Interviewer: The target is an archaeal universal stress protein.

Its sequence: MSLYKKILIATDGSDYTKKAVEHGLELAKAFGAEVTAMNIMDLGSITSSSQGYGLPDINAYMQKSSDEALQYVLEKGKEMGLTVKLVSKMGSPANDIVEASKNYDLIVMGTIGRTGVSKLLLGSVAEKVVRFAECPVLVIRNHPPKKE

The starting minibinder: MEIEVEKGIKVLDAELSPDGSFLRLKLEVEKPGTIVIARLIQFDKNGRVLARVDYGIIVFPDTDLFVFLAPGTVDLKVRIFFFQ

A model of the two together, with the target as the first chain:
């Protein structure tokens, strides 16, 4: 009777992905699915757009950011009685999520990462994932409330 | 596109993307957080069925859902009903 047995939640830790996290966790609870939260650190985009060579420990900084993003999912899952597996790795987000899709029944992700502005357009990562993933992909767009 | 819903489910918006690659849904139910099944039958330009896919969906206010379609899709039958 279970539509989903293994769910992958892809998150970059931004406020824009928090509804996707909530959605994936609620589905995992409802269908009794195992849930994995995944964050792929894209070091190339940071070093190409900034003076990354001047930063003393950019790998540690990136890992800390990834850990914080995944800890959010872990804590939300715990509040719901769920065990969440965490995956943090350096790589190429779209390609690595597509490769991971072989092992899951559903991928849940947000439309726009940390800097997205699109109304109806998917971000480049989501576009590649939905086109090439080997499992269904559910993309959530939320309209975050005005910050105070 | 043809959309049938069980009593108690409202379709606030449903939009087939210009290239036929996804359906955007915005739904409303009396109790936010309710789970529904969206059953999609996907048709090509000749009226042949390309795919039948069920999506489990959580209905929250102010949330758009994007469900993705088989390549070549030009029309849909969508049935949305409560997950038992």
């Amino acid at each position: 009777m279970s539509l989903y047995k293994k769910i992958l939640i892809a998150t970059d830790g931004s406020d824009y992905t928090k509804k996707a996290v909530e959605h994936g966790l609620e589905l995992a609870k409802a269908f009794g699915a195992e849930v994995t939260a995944m964050n792929i650190m894209d070091l190339g985009s940071i070093t190409s757009s900034s003076q990354g060579y001047g930063l003393p420990d950019i790998n540690a900084y990136m890992q800390k950011s990834s850990d914080e993003a995944l800890q959010y999912v872990l804590e939300k899952g715990k509040e719901m009685g769920l065990t969440v597996k965490l995956v943090s790795k350096m790589g190429s987000p779209a390609n690595d999520i597509v490769e991971a899709s072989k092992n899951y029944d559903l991928i849940v992700m947000g439309t726009i990462g940390r800097t997205g502005v699109s109304k109806l357009l998917l971000g480049s990562v989501a576009e590649k994932v939905v086109r090439f993933a080997e499992c269904p992909v559910l993309v959530i767009r939320n309209h975050p409330p005005k910050k105070e | 596109m043809e959309i049938e819903v069980e009593k108690g489910i409202k379709v606030l918006d449903a939009e087939l993307s210009p290239d036929g690659s996804f359906l955007r849904l915005k739904l409303e139910v009396e109790k936010p957080g309710t789970i529904v099944i969206a059953r999609l039958i996907q048709f090509d330009k000749n009226g042949r069925v390309l795919a039948r896919v069920d999506y489990g969906i959580i209905v929250f206010p102010d949330t758009d859902l994007f469900v993705f379609l088989a390549p070549g899709t030009v029309d849909l039958k969508v049935r949305i009903f409560f997950f038992q």

Designer: Every structure and effect on binding here comes from a prediction model, so each is presumably a fair guess, but none is a measurement.

Interviewer: The first round is F68W, in the binder's sixth strand, where Phe68 rests against the target's Leu122, Val130 and Val139. What does a larger ring do?

Designer: It is predicted to be tolerated, with no real change, so the starting design remains the baseline, the best so far. Trp68 keeps the target's Val130 and hydrogen-bonds to the backbone there and at Val137. Elsewhere, binder Glu15, Pro18 and Phe22 reach target Leu120, while binder Ile35 leaves target Ala30. Gains and losses may cancel.

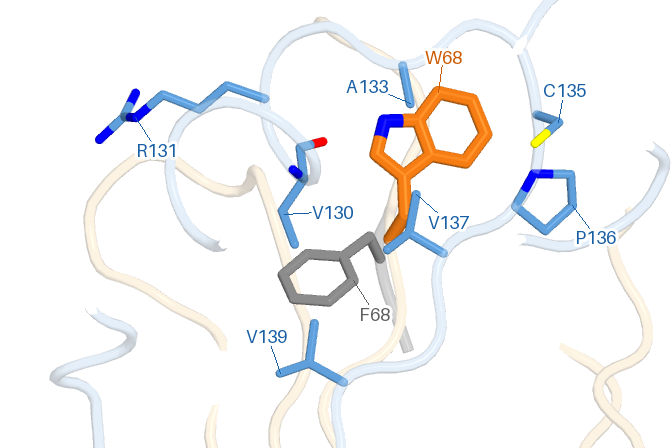
F68W near target Val130, Val137 and Val139, with the old side chain gray, the new one orange and target residues blue. Dashes in these pictures mark polar contacts in a single prediction; the text counts only contacts that most of the models share.

Interviewer: Next door, Val67 only grazes the target's Leu138. How does V67K fare?

Designer: This mutation is predicted to be damaging and is dropped. The binder has no reliable placement, so there are no new contacts to read. Lysine may support the strand less well than the branched, nonpolar valine.

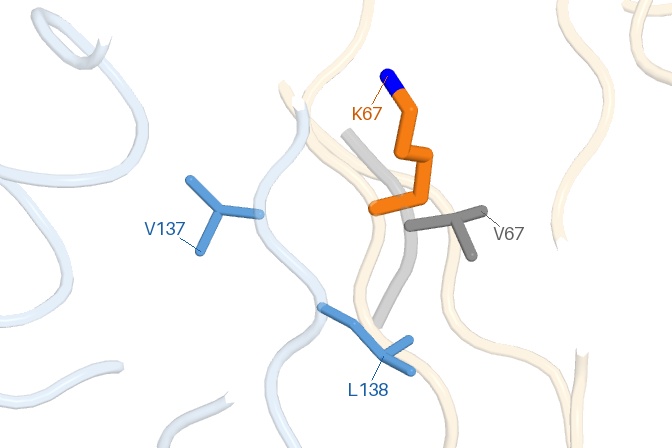
V67K laid onto the earlier design's pose, beside target Val137 and Leu138.

Interviewer: On the same strand, Leu65 lies against the target's Leu138. What about L65Y?

Designer: It is predicted to be strongly advantageous and becomes the baseline. Tyr65 keeps Leu138 and also reaches the target's His23, so the longer aromatic side chain probably helps by bridging a strand and a helix. The contacts with target Leu120 appear again and the one with Ala30 goes, but those shifts also accompany F68W without a net benefit.

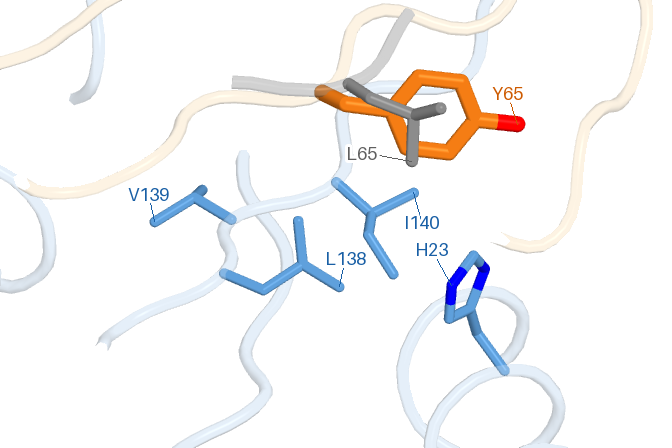
L65Y with target His23, Leu138, Val139 and Ile140.

Interviewer: Asp13, in the binder's second strand, forms a salt bridge with the target's Lys119. What happens with D13L?

Designer: The change is predicted to be severely damaging, so Asp13 stays. No dependable binding arrangement emerges. The salt bridge need not be the whole explanation, since a greasy side chain may itself be unwelcome in this polar spot.

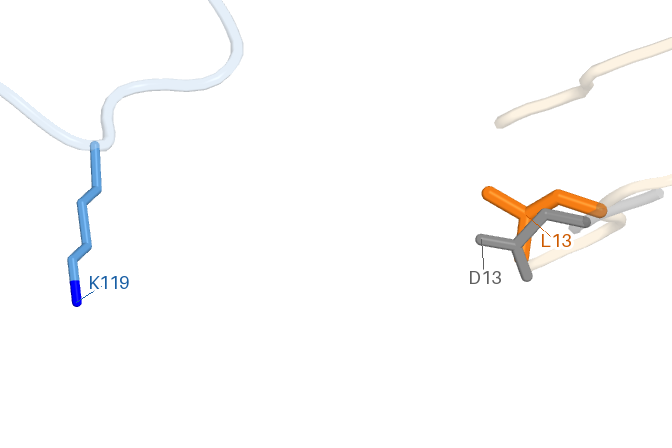
D13L beside target Lys119.

Interviewer: In the binder's fifth strand, Asp54 touches the target's Leu3. How does D54M compare?

Designer: Methionine is predicted to be damaging and is left out. It still touches Leu3 and adds a backbone hydrogen bond to target Tyr4, while binder Ile37 meets target Phe31. These contacts do not explain the decline.

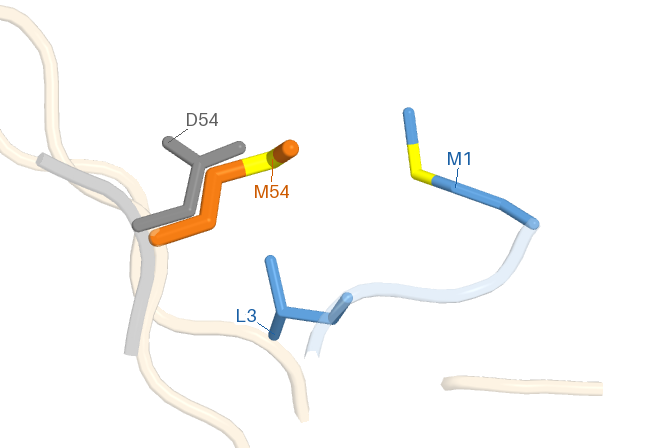
D54M with target Met1 and Leu3.

Interviewer: Asp62 sits in a binder loop, just brushing the target's Arg141, Asn142 and His143. What does D62L do?

Designer: It is predicted to be damaging, and the baseline holds. Leu62 makes backbone hydrogen bonds with target Asn142 and His143 and leans on Pro145. Perhaps a hydrophobic side chain suits this largely polar setting too poorly for those contacts to pay off.

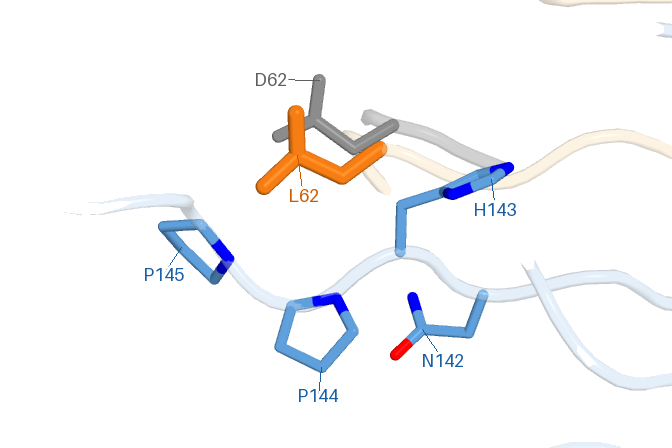
D62L alongside target Asn142, His143, Pro144 and Pro145.

Interviewer: In another binder loop, Pro18 rests on the target's Leu120. And P18V?

Designer: Valine is predicted to be tolerated but brings no gain, so proline stays. Val18 hardly reaches Leu120, which suggests that this particular contact contributes little.

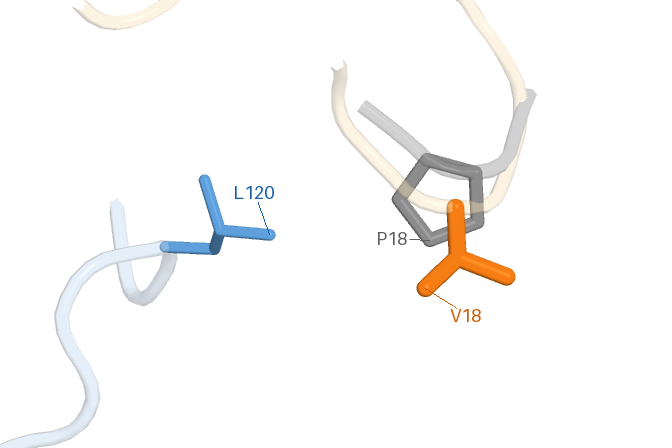
P18V next to target Leu120.

Interviewer: Back in the sixth strand, Phe66 nestles against the target's Leu122, Val139 and Arg141, and pairs its backbone with Val139. What follows from F66D?

Designer: That mutation is predicted to be severely damaging and is discarded. The binder cannot be placed with confidence. The likely cause is that a short, charged side chain replaces a ring covering nonpolar surface, and burying a charge there is costly.

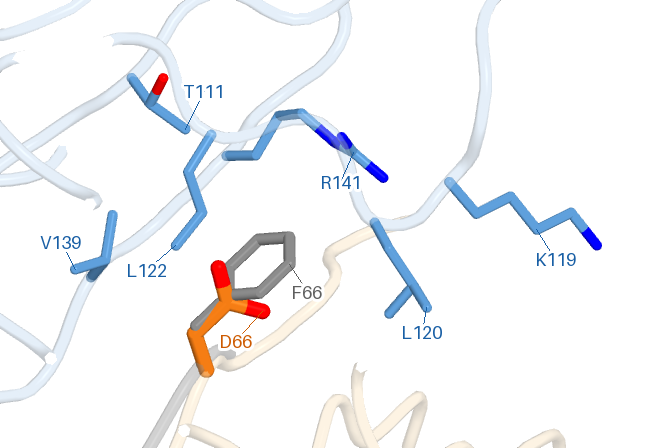
F66D laid onto the earlier design's pose, among target residues including Leu122, Val139 and Arg141.

Interviewer: Ile58, in the fifth strand, contacts His23, Glu26 and Leu27 on a target helix, with a backbone hydrogen bond to His23. How does I58P turn out?

Designer: Proline is predicted to be highly advantageous, and it joins Tyr65 in the baseline. Pro58 touches the same three residues. Around it, binder Ile35 now meets target Leu27, while binder Phe60 rests on target His23 and binder Tyr65 hydrogen-bonds to that histidine. Proline restricts the backbone, so it may hold this region in a shape that fits the helix.

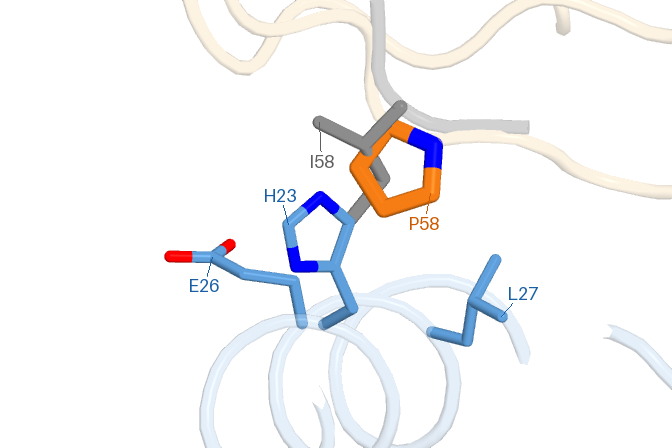
I58P facing target His23, Glu26 and Leu27.

Interviewer: Binder Asp62 still only skims the target's Arg141, Asn142 and His143. What about D62N?

Designer: It is predicted to be tolerated, level with the baseline, and is not adopted. Asn62 makes the same backbone hydrogen bonds to target Asn142 and His143 as leucine does. The comparison suggests that a small polar residue suits this loop and that the charge is optional.

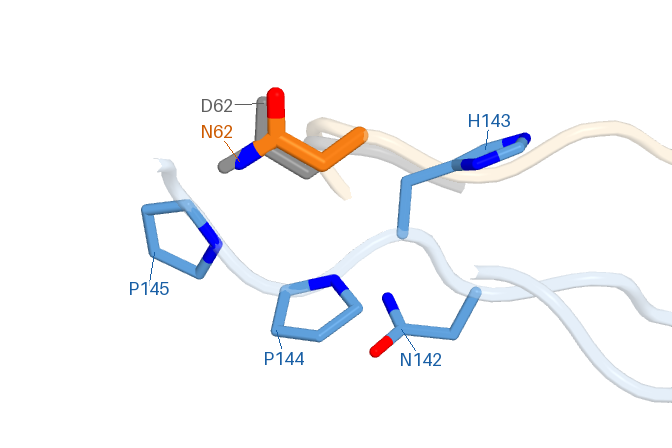
D62N alongside target Asn142, His143, Pro144 and Pro145.

Interviewer: Asp64, in the sixth strand, engages the target's Arg141 through backbone pairing, packing and a salt bridge. What is the effect of D64W?

Designer: Tryptophan is predicted to be damaging, so aspartate remains. Only the backbone bond survives. Binder Asp13 and Glu15 also lose their contacts with target Lys119 and Leu120, respectively, and binder Arg24 is no longer near the like-charged Lys119. Losing the charge pairing with Arg141 probably hurts, and the bulky ring may also shift the binder.

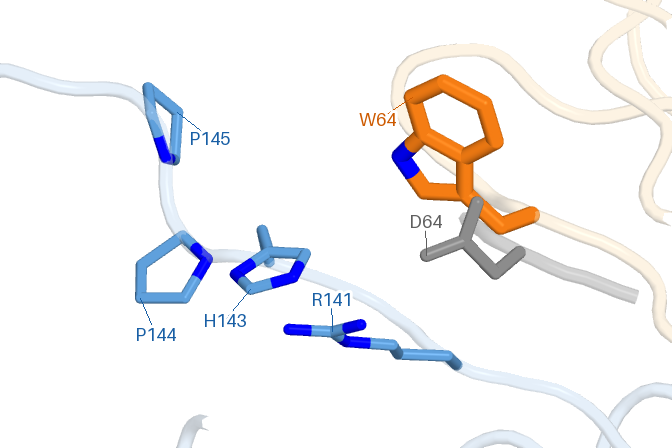
D64W with target Arg141, His143, Pro144 and Pro145.

Interviewer: The binder's loop residue Phe60 lies against the target's His23. How does F60L do?

Designer: It is predicted to be very damaging, and Phe60 is retained. Leu60 still touches His23, and binder Val53 gains target Pro136, so the contacts alone do not account for the drop. A flat aromatic ring may fit the histidine, or support the loop, in a way leucine cannot.

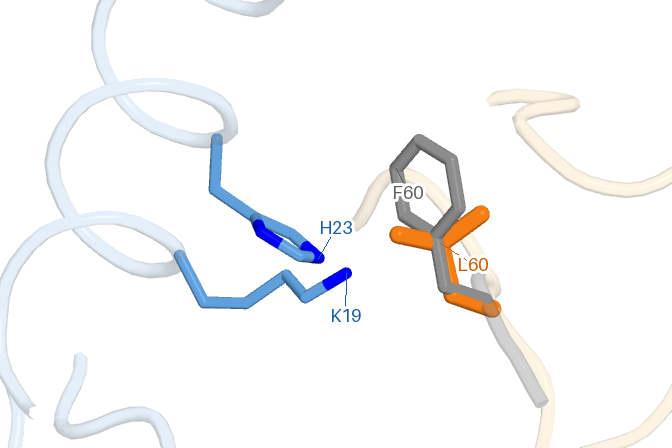
F60L near target Lys19 and His23.

Interviewer: In the current baseline, Phe68 touches the target's Val130, Cys135, Pro136 and Val137. What comes of F68S?

Designer: Serine is predicted to be advantageous and is carried forward with Tyr65 and Pro58. Ser68 keeps target Val130 and Val137, and hydrogen-bonds to the Val137 backbone through both its own backbone and its side chain. Tryptophan also makes the backbone pairing, without benefit, so the gain may come from the small hydroxyl side chain securing the strand's edge.

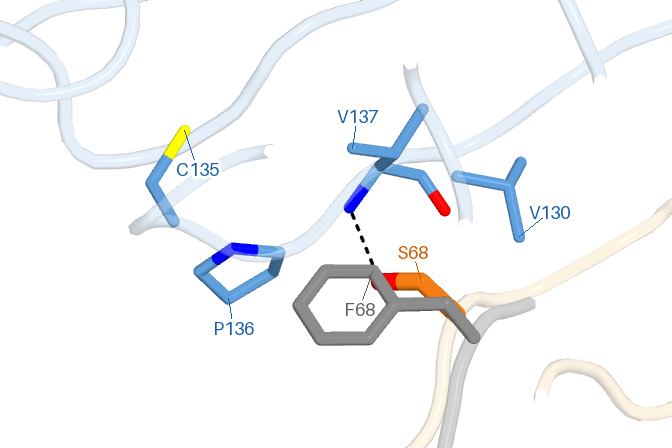
F68S with target Val130, Cys135, Pro136 and Val137.

Interviewer: Leu16, in the second strand, has only a glancing contact with the target's Leu120. What does L16F change?

Designer: It is predicted to be tolerated, leaving the baseline as it is. Phe16 is just as marginal to Leu120, although binder Val53 picks up target Pro136. The position seems too peripheral for a larger side chain to help.

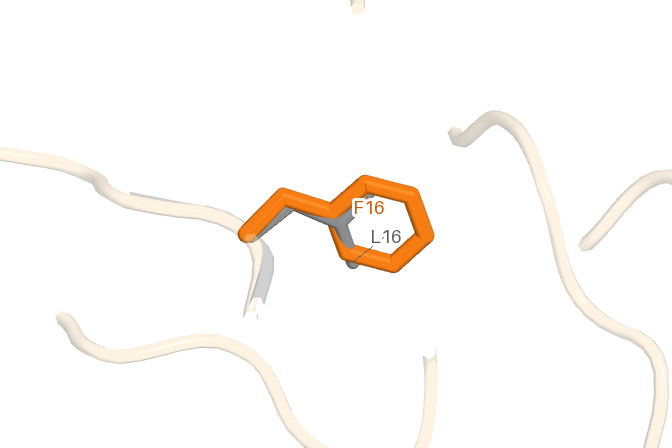
L16F, with no target residue close enough to be drawn.

Interviewer: Tyr55, in the fifth strand, sits against the target's Leu106 and Pro136 and hydrogen-bonds to the backbone of Val137. How about Y55V?

Designer: The swap is predicted to be tolerated, with no advantage, so tyrosine stays. Val55 gives up those contacts and merely brushes target Leu3 and Tyr4. Either the tyrosine contributes less than it appears to, or valine's preference for strands compensates.

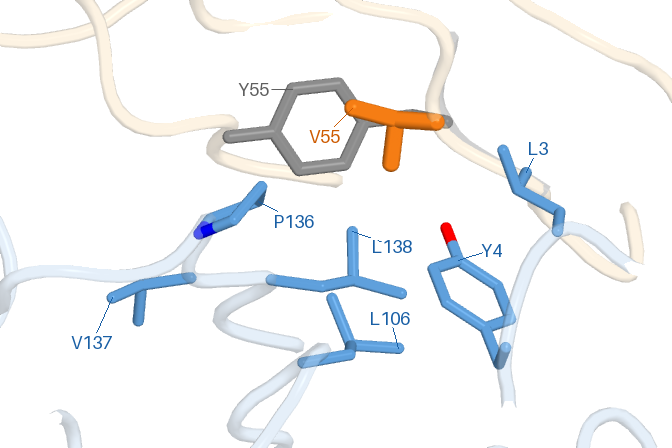
Y55V among target Leu3, Tyr4, Leu106, Pro136, Val137 and Leu138.

Interviewer: Asp19, in a binder loop, has a salt bridge to the target's Arg131. What happens with D19E?

Designer: Glutamate is predicted to be neutral and is not kept. The bridge disappears, and Glu19 lies near the target's Glu127, another negative charge. Surrounding water may screen these charges enough that neither pairing matters much.

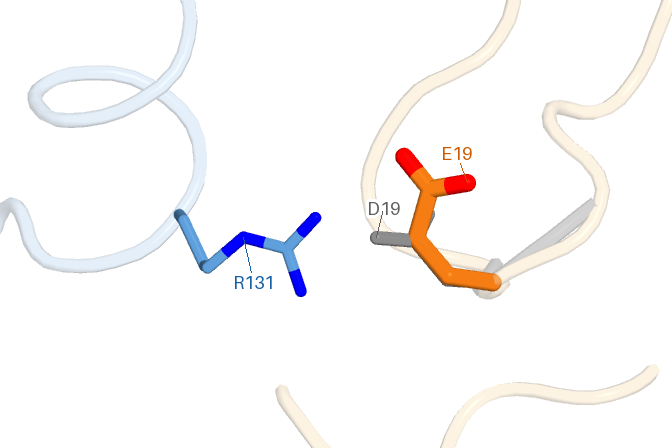
D19E beside target Arg131.

Interviewer: Binder Asp13 still pairs with the target's Lys119. How does D13Q fare?

Designer: It is predicted to be tolerated, and the baseline is unchanged. Gln13 has no consistent target contact, and binder Arg24 is no longer close to Lys119, which may relieve some repulsion. Set beside D13L, this suggests that polarity matters more here than the salt bridge.

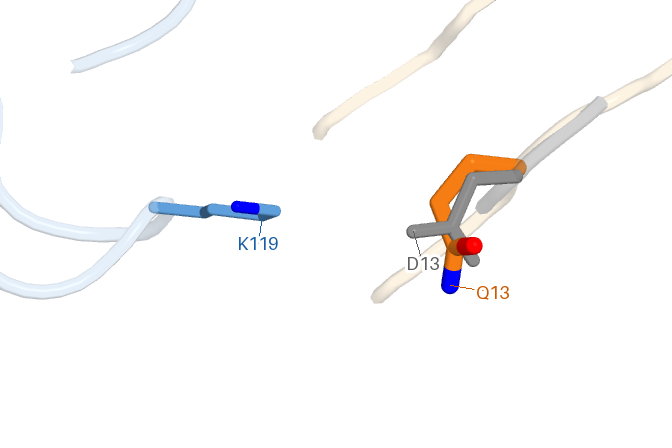
D13Q beside target Lys119.

Interviewer: And Y55L, replacing the binder tyrosine that contacts target Leu106, Pro136 and Val137?

Designer: Leucine is also predicted to be tolerated, without displacing the baseline. Leu55 settles against the target's Leu138 instead. Since tyrosine, valine and leucine fare alike, the position appears to accept hydrophobic side chains of several sizes.

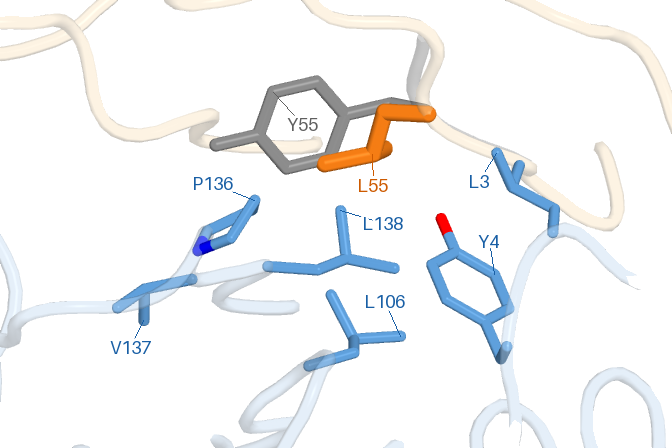
Y55L among target Leu3, Tyr4, Leu106, Pro136, Val137 and Leu138.

Interviewer: Which design comes out best overall?

Designer: The one carrying I58P/L65Y/F68S. Together these mutations are predicted to be strongly advantageous over the start, and the interface is modelled with confidence.

Its sequence: MEIEVEKGIKVLDAELSPDGSFLRLKLEVEKPGTIVIARLIQFDKNGRVLARVDYGIPVFPDTDYFVSLAPGTVDLKVRIFFFQ

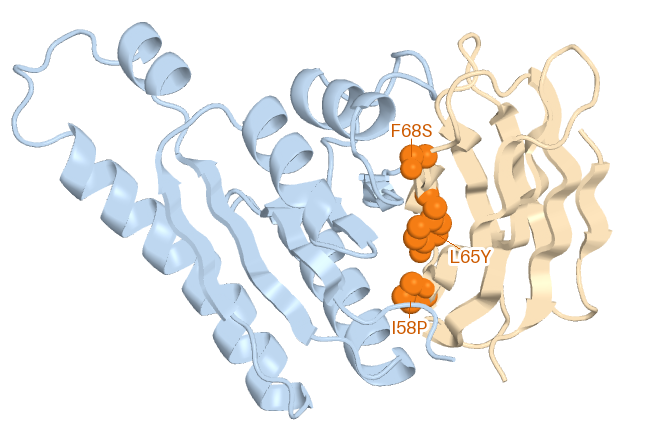
The whole final complex, with the target pale blue, the binder pale orange and the side chains that differ from the start as orange spheres.

Interviewer: What does this target want from a binder?

Designer: The predictions favor a binder strand that pairs its backbone with the target's Val137, Val139 and Arg141. Along that strand, they favor aspartate at 64 to meet the arginine, phenylalanine at 66 to cover target Leu122 and Val139, and a small hydrogen-bonding serine at 68. They also favor a cluster around the target's His23, made of a rigid proline at binder position 58, an aromatic ring at 60 and a tyrosine at 65 that spans helix and strand.

Binder positions 16, 18, 19 and 55 look more forgiving, and 13 and 62 accept a neutral amide in place of aspartate. The predictions argue against swapping the binder's aspartates at 13, 54, 62 or 64 for hydrophobic residues, putting aspartate at 66 or lysine at 67, or trading the ring at 60 for leucine.